# A minibinder against a DUF3303 protein, side chain by side chain

The starting design is a helical minibinder of 89 residues that lays its third helix across a patch of helices and strands on its target, a DUF3303 domain-containing protein from unclassified Nitrospirota. All structures and outcomes here are computed predictions, untested by experiment.

Target sequence: MSYLIETPHNEAECLRALDEQLAKGTEVLNNFYYGCKTGDHTGYAIVDVESEGQAKKLVPDFLLDKSIITEVSRFTPEMIRSFHQKAA

Starting binder: MSLREFVEATNAKITEKSAKVIGMSPYEFMMNMPLDEFGFKINNIFLKIAISYASFQEGEISEKEARKEIERLEKSHEAVIEEKKKELN

A model of the two together, with the target as the first chain:
């Protein structure tokens, strides 16, 4: 299942958030995108894992209580066409 | 020999093989990870390896279970590489 991870924090927490993310591995850090350039100090990632609990393991511990994890999915053009063709 | 060393070695092999398929150095691959299906699949393998290691550290699975899962993930990476090679040819 795919999950959107949002890790809101503030400017004072930014370096700690990056450090703790890097501590999970460069490979993990590379999946996170940050809104710092526009003043949004939230880290974002979309991950394909087996549960919300697994997605939480990728979040810096001190941010876990603030973080929002949402199950998400993708839609293809074919799926969208199929939805239209299923007339009742 | 440690699980941490096994994870690092496995990640390095995945990086090297993945980068080679698309004509990048391992460093370029890590710093400029592709945002296409190939890059997405490789990133998901890395994340699942990291989750397996975290699960071991938290006492949820044994070291033996973590090694087995990481080996399975490395094998699944071979399939991603073969699929990419066929696409490029």
């Amino acid at each position: 299942m795919s999950y959107l991870i949002e890790t809101p924090h503030n400017e004072a927490e930014c370096l700690r958030a990056l450090d703790e993310q890097l501590a999970k591995g460069t490979e993990v850090l590379n999946n996170f995108y940050y809104g710092c350039k526009t003043g949004d100090h939230t880290g974002y990632a979309i991950v394909d894992v087996e549960s919300e609990g697994q997605a939480k393991k990728l979040v810096p511990d001190f941010l876990l209580d603030k973080s929002i994890i949402t199950e998400v999915s993708r839609f293809t053009p074919e799926m969208i066409r199929s939805f239209h063709q299923k007339a009742a | 020999m440690s699980l941490r060393e096994f994870v690092e070695a496995t990640n390095a092999k995945i990086t090297e093989k993945s980068a080679k398929v698309i004509g990048m150095s391992p460093y370029e691959f890590m710093m400029n990870m592709p945002l296409d299906e190939f890059g997405f699949k490789i990133n998901n393998i890395f994340l699942k390896i990291a989750i397996s290691y975290a699960s071991f550290q938290e006492g949820e699975i044994s070291e033996k279970e973590a090694r087995k899962e990481i080996e399975r993930l490395e094998k699944s990476h071979e399939a991603v590489i073969e699929e990419k090679k066929k696409e490029l040819n």

On the binder's helix 3, Leu47 and Ile51 face a largely hydrophobic stretch of the target. Asn43 rests against the target's Asn31, and Asn44 hydrogen-bonds to the backbone of its Asp48. On one flank, the binder's Asn11 and Phe46 meet the target's Glu27. On the other, the binder's Ala54 touches the target's Lys57, which also forms salt bridges with the binder's Glu58 and Glu60.

Each mutant carries one substitution in the binder and is compared with the reference, the best design up to that point. The starting design is the first reference.

## Helix 3 and its surroundings

A50R puts a long, positive side chain on helix 3, where alanine only grazes the target's Lys24 and Val28. Predicted binding by the mutant resembles that of the reference. Arg50 lies along the target's Lys24 and Glu27, hydrogen-bonding to the backbone of the first and forming a salt bridge with the second. But the pose shifts: the binder's Leu35 and Asn43 find new contacts, while Asn11 leaves the target's Glu27 and Asn44 leaves its Asp48. The gains and losses may cancel.

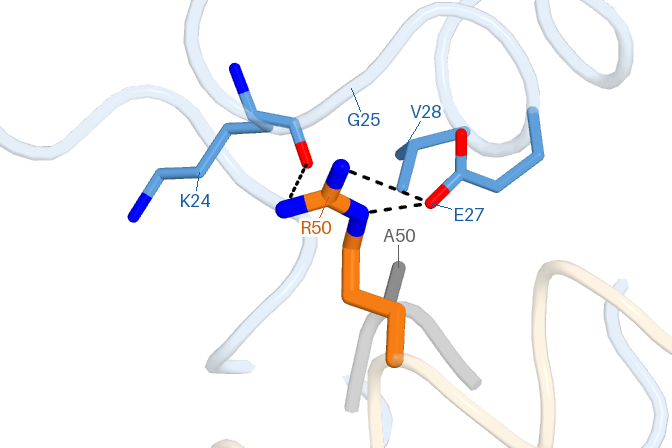
A50R near the target's Lys24, Gly25, Glu27 and Val28, with the old side chain in gray, the new one in orange and target residues in blue. Only one of the repeated predictions is pictured each time, with dashes for its possible hydrogen bonds; the description keeps to bonds found in a majority of the models.

Y27E swaps an aromatic ring for an acid on the binder's helix 2, at a position with no lasting target contact. In terms of predicted binding, it is neither a gain nor a loss. The glutamate does not engage the target either, which probably explains the indifference.

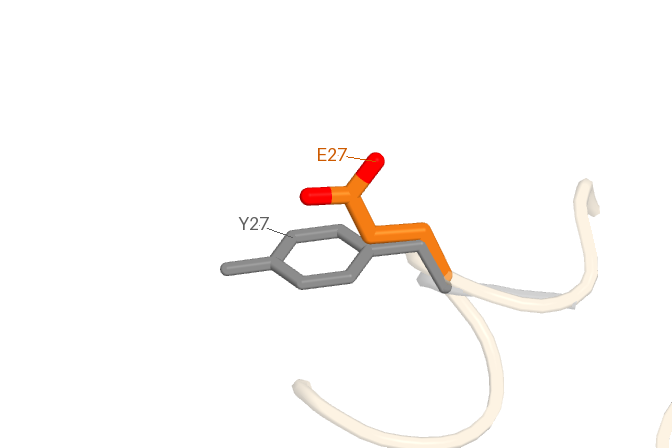
Y27E, with no target residue close enough to be drawn.

L35F enlarges a binder loop residue that brushes the target's Tyr33. In this model, it appears to leave the binder no better or worse at binding. Phe35 does settle against Tyr33, but this ring-to-ring contact seems to add little.

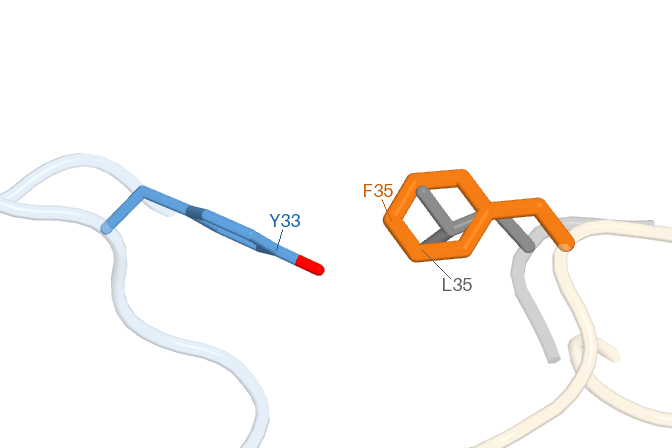
L35F beside the target's Tyr33.

E37K reverses a charge on helix 3, where the glutamate has no regular partner on the target. The mutant is predicted to be about as effective a binder as the reference. Lys37 finds no partner either. Elsewhere, the binder's Asn11 gains a hydrogen bond to the target's Glu27, with no evident benefit.

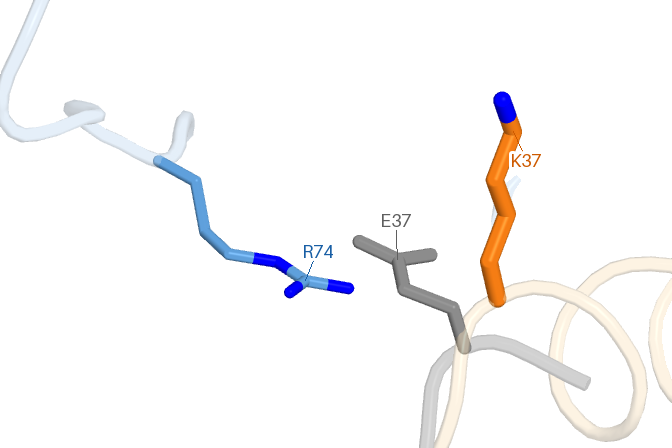
E37K and the target's Arg74.

E37N replaces the same unengaged glutamate with a neutral amide. It leaves the modelled hold on the target as it was. Asn37 also stays free, though the binder's Lys48 now touches the target's Val49. With negative, positive and neutral side chains faring alike, charge here seems unimportant.

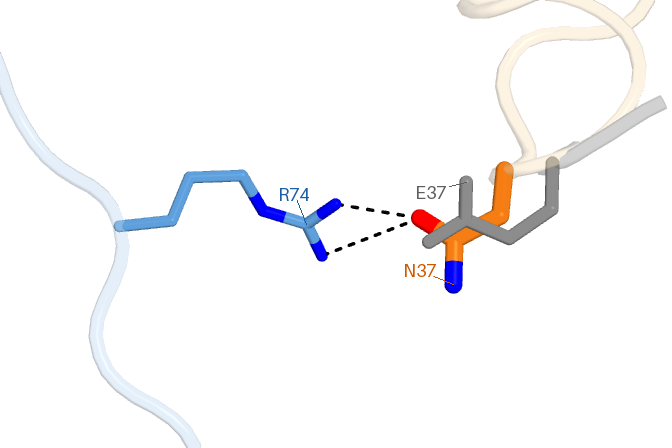
E37N and the target's Arg74.

## The middle of the site and the scaffold behind it

L47F introduces an aromatic ring where the binder's leucine contacts the target's Val28, Asn31, Val47 and Leu58. Predicted binding far surpasses that of the reference, and this mutant becomes the new reference. Phe47 keeps those partners and also reaches the target's Phe32 and Ala45. The likely reason for the gain is that the broad ring fills a hydrophobic pocket that leucine only partly occupies.

Other contacts adjust too. The binder's Phe40 meets the target's Ile46, Asn11 hydrogen-bonds to the target's Glu27, and Lys48 touches the target's Val49 as Ile51 lets go of it.

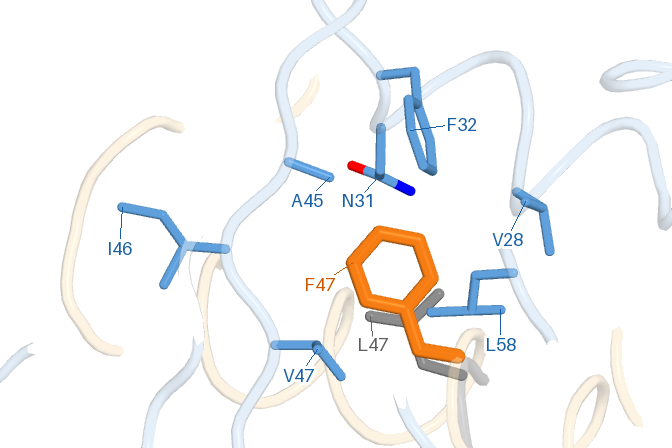
L47F among the target's Val28, Asn31, Phe32, Ala45, Ile46, Val47 and Leu58.

R67K exchanges one positive residue for another on helix 4, where the arginine makes no sustained target contact. For predicted binding, it is neither a step forward nor a step back. The lysine is just as uninvolved, so the target presumably has little way to tell them apart.

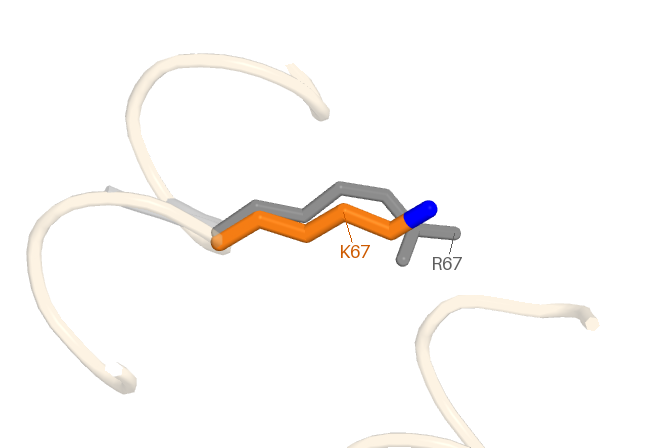
R67K, with no target residue near enough to show.

N43A trims a helix 3 asparagine that, in the current reference, both touches and hydrogen-bonds to the target's Asn31. In the model, it leaves the binder better at binding the target, and L47F/N43A becomes the reference.

Ala43 still touches Asn31, without the hydrogen bond. The binder's Met33 now reaches Asn31 too, the backbone of Met30 hydrogen-bonds to the target's Asn30, and Ile51 regains the target's Val49, although Phe47 loses touch with the target's Ala45. A smaller side chain may let the neighboring parts of the binder settle closer, and alanine also suits a helix better than asparagine does.

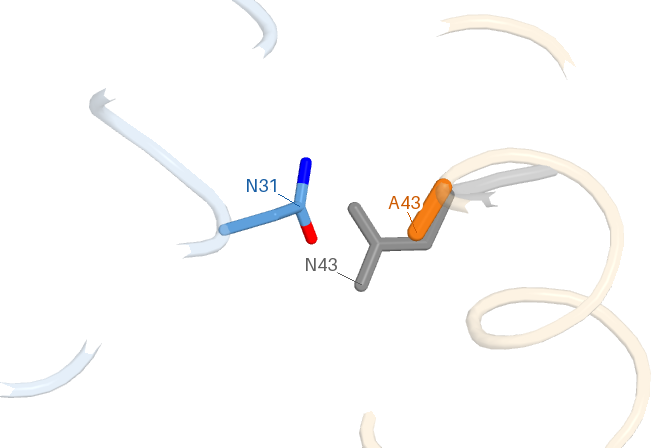
N43A next to the target's Asn31.

N44M places a flexible, nonpolar side chain where the binder's asparagine lies against the target's Asp48 and hydrogen-bonds to its backbone. The mutant is predicted to be a far weaker binder than the reference. Met44 touches the target's Val47 and Asp48, but its side chain cannot replace the hydrogen bond. It may be covering a polar backbone group on the target's strand while offering it no partner.

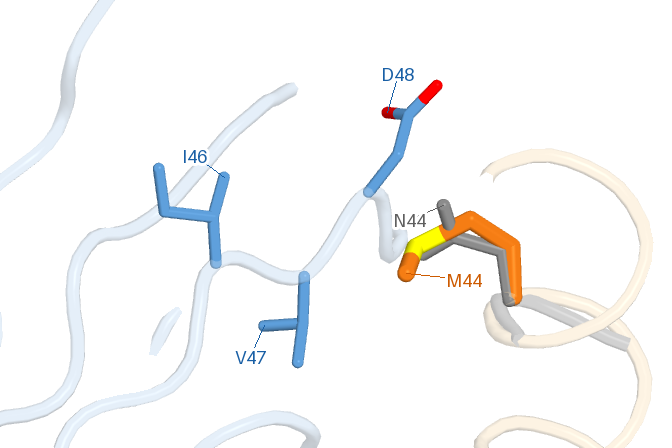
N44M with the target's Ile46, Val47 and Asp48.

A50Y sets a large ring in place of the binder's alanine, which now lightly contacts the target's Lys24, Val28 and Leu58. The computed hold on the target stays about the same. Tyr50 leans on Lys24 and Val28, while the binder's Asn44 picks up the target's Val47 and Lys48 hydrogen-bonds to the backbone of its Asp48. As with arginine, more contact brings no clear reward, suggesting that position 50 has room to spare.

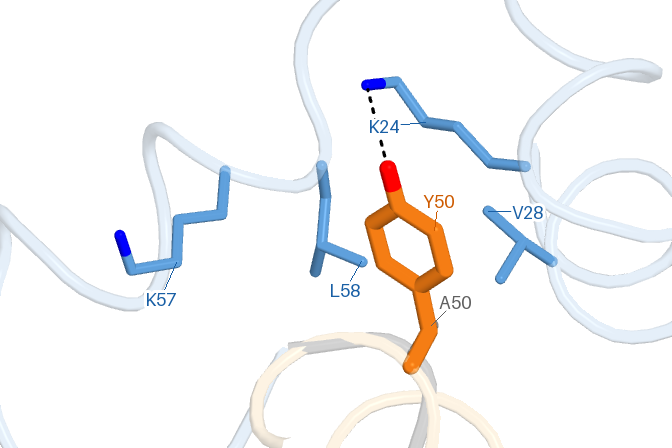
A50Y near the target's Lys24, Val28, Lys57 and Leu58.

## The pocket and the loop beside it

F47D puts a short acid where the binder's ring contacts the target's Val28, Asn31, Phe32, Val47 and Leu58. Predicted binding trails far behind that of the reference. Asp47 hydrogen-bonds to Asn31 and touches Leu58 but loses the rest of the pocket, and the binder's Met33 and Phe40 lose their contacts as well. Shielding a charge from water among hydrophobic side chains is costly, and the new hydrogen bond probably cannot pay for that and the vacated space.

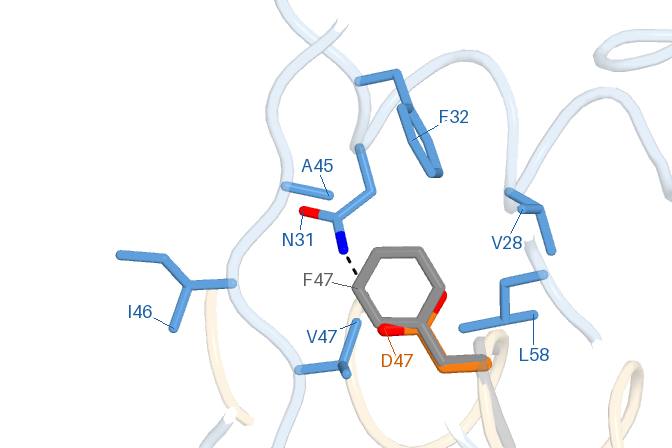
F47D among the target's Val28, Asn31, Phe32, Ala45, Ile46, Val47 and Leu58.

L35F returns, this time in L47F/N43A, where the binder's leucine already sits against the target's Tyr33. In terms of predicted binding, it is again neither a gain nor a loss. Phe35 keeps that contact, so either hydrophobic residue seems to serve. The binder's Phe40 parts from the target's Ile46 at no apparent cost.

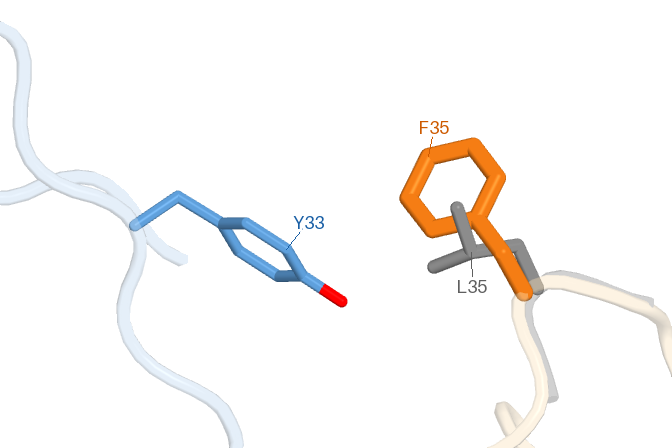
L35F in the L47F/N43A design, beside the target's Tyr33.

F47I offers a branched aliphatic side chain in place of the ring that spans the target's pocket from Phe32 to Leu58. In this model, it leaves the binder far worse at binding. Ile47 contacts the target's Val28, Asn31, Val47 and Leu58 but misses Phe32, just as leucine does. The binder's Met33 and Ala43 also come away from Asn31, and Phe40 from the target's Ile46. Hydrophobicity alone appears insufficient: the pocket seems to need the ring's reach and shape.

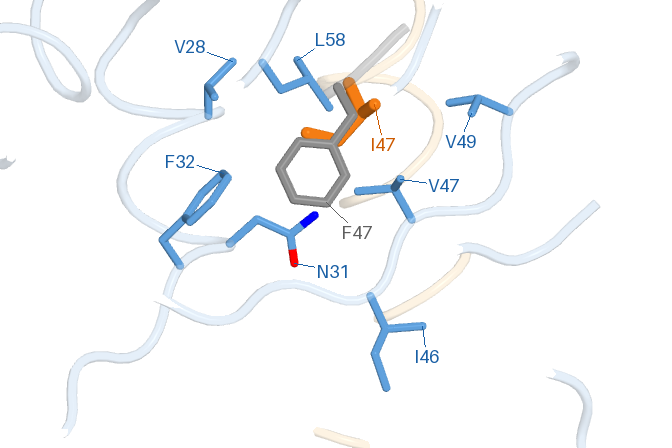
F47I among the target's Val28, Asn31, Phe32, Ile46, Val47, Val49 and Leu58.

## Helix 1, the C-terminus and the face of helix 3

N11Y enlarges the helix 1 asparagine that touches and hydrogen-bonds to the target's Glu27. The mutant is expected to be a weaker binder than the reference. Tyr11 stays against Glu27 but forms no hydrogen bond. The binder's Arg4 gains one to the backbone of the target's Ala23, while Glu8 comes close to the like-charged Glu27 and Phe40 loses its contact. The missing bond to Glu27 is a plausible cause, perhaps compounded by repulsion.

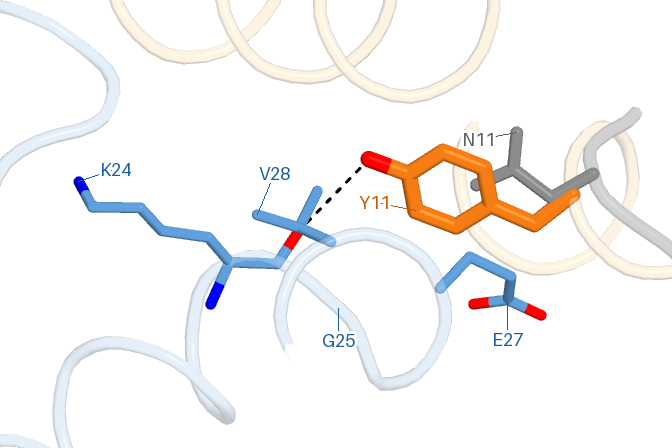
N11Y near the target's Lys24, Gly25, Glu27 and Val28.

N89S alters the binder's C-terminal residue, which has no stable contact with the target. The modelled hold is essentially unchanged, and the serine stays out of the interface too. Even this substitution comes with loss of the contact between the binder's Phe40 and the target's Ile46, so that contact looks marginal and is a poor explanation for other outcomes.

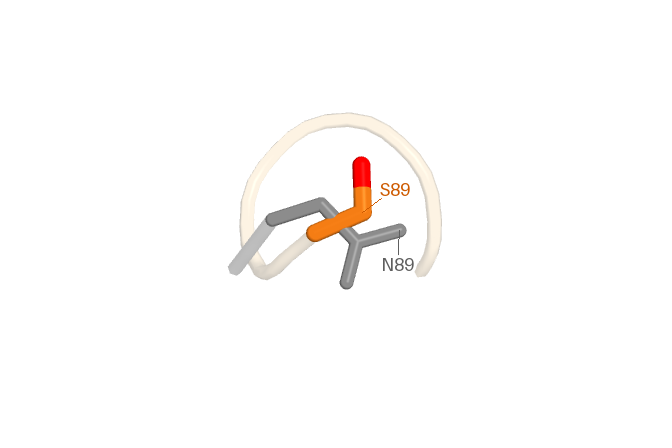
N89S, with no target residue within drawing range.

N44Y brings a bulky ring to the binder position that hydrogen-bonds to the backbone of the target's Asp48. Predicted binding falls far short of that of the reference. The model cannot place this mutant on the target reliably, so its contacts cannot be read. Taken with methionine, the result suggests that this spot suits a compact polar side chain.

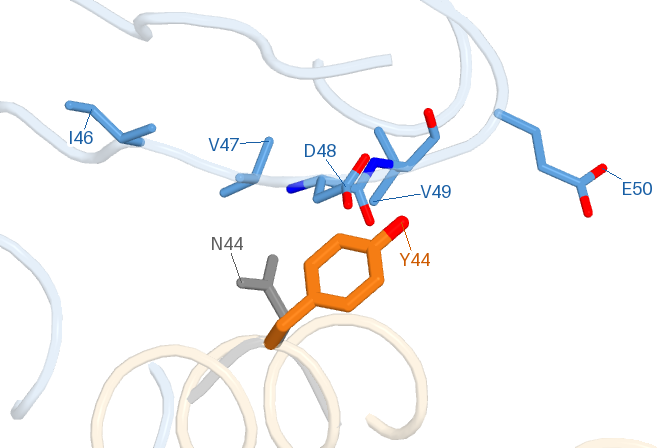
N44Y laid onto the earlier design's pose, with the target's Ile46, Val47, Asp48, Val49 and Glu50.

N11Q keeps the amide with which the binder hydrogen-bonds to the target's Glu27 but lengthens the side chain by one carbon. For predicted binding, it is a step backward. Gln11 touches Glu27 without the hydrogen bond, and Phe40's contact again lapses. Tyrosine and glutamine both lose this bond, which suggests that asparagine has the length to make it.

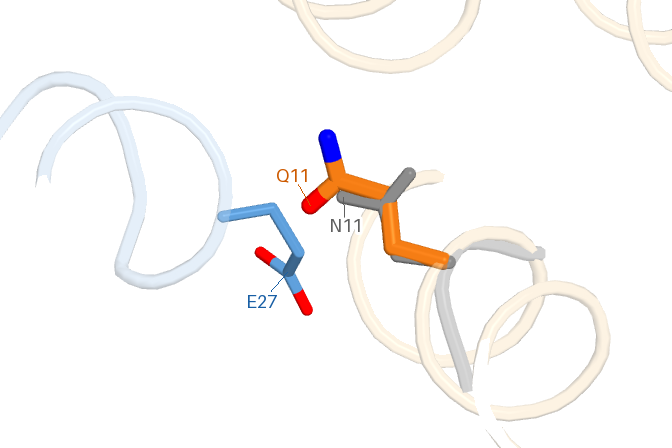
N11Q beside the target's Glu27.

I51S puts a small polar residue where the binder's isoleucine contacts the target's Val49, Gln54, Lys57 and Leu58. It appears to leave the modelled binder far worse at binding. Ser51 retains only Gln54, adding a hydrogen bond to its backbone, and Phe40 disengages. That bond probably does little to replace the lost hydrophobic cover.

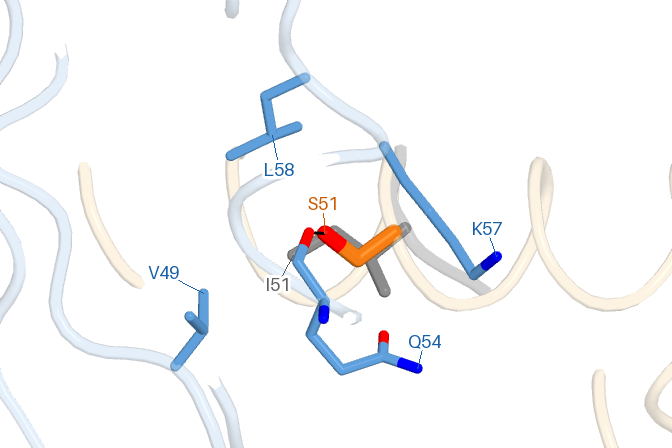
I51S among the target's Val49, Gln54, Lys57 and Leu58.

I51V shortens the same isoleucine, nestled between the target's Val49, Gln54, Lys57 and Leu58, by one carbon. The mutant is predicted to bind about as well as the reference. Val51 keeps Gln54 and Leu58 while giving up Val49 and Lys57, and Phe40 disengages here too. The contrast with serine points to nonpolar contact with Leu58 as the part that matters.

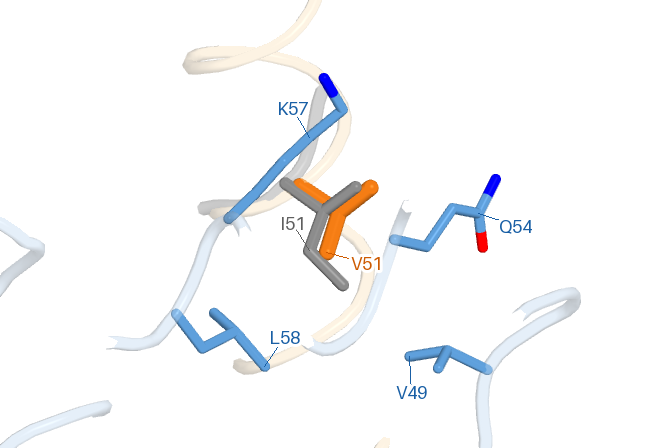
I51V among the target's Val49, Gln54, Lys57 and Leu58.

## What this target wants

The best design is L47F/N43A, which has a confidently modelled interface and is predicted to bind far better than the starting design.

Final binder: MSLREFVEATNAKITEKSAKVIGMSPYEFMMNMPLDEFGFKIANIFFKIAISYASFQEGEISEKEARKEIERLEKSHEAVIEEKKKELN

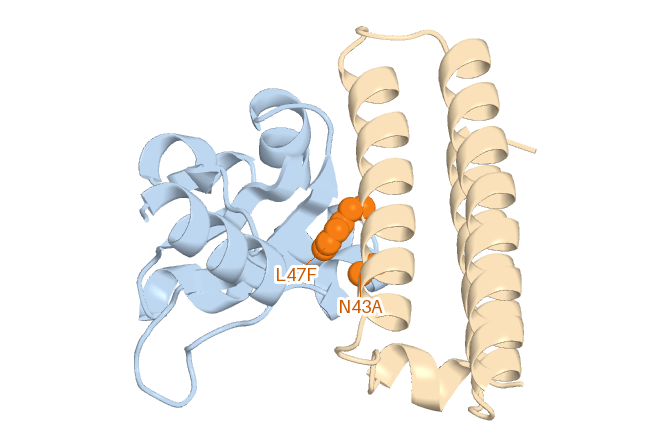
The whole final complex, with the target in pale blue, the binder in pale orange and the side chains changed by L47F/N43A as orange spheres.

The predictions favor a hydrophobic center on the binder's helix 3. Position 47 wants a phenylalanine that reaches the target's Phe32 in the pocket lined by Val28, Asn31, Val47 and Leu58. Binder position 51 wants a nonpolar side chain against that same Leu58, either isoleucine or valine. At binder position 43, small alanine is preferred to asparagine beside the target's Asn31.

Around that center, the predictions favor short amides: the binder's Asn44 for the backbone of the target's Asp48, and Asn11 for the target's Glu27. The binder's salt bridges to the target's Lys57 are present in the final design, but no substitution tests their worth. Binder positions 27, 35, 37, 50, 67 and 89 tolerate the substitutions tried without a predicted gain.

The model argues against an acid or a smaller aliphatic side chain at binder position 47, a small polar one at 51, and longer or bulkier replacements at 11 and 44. A new hydrogen bond is a poor trade here when it costs the hydrophobic fit.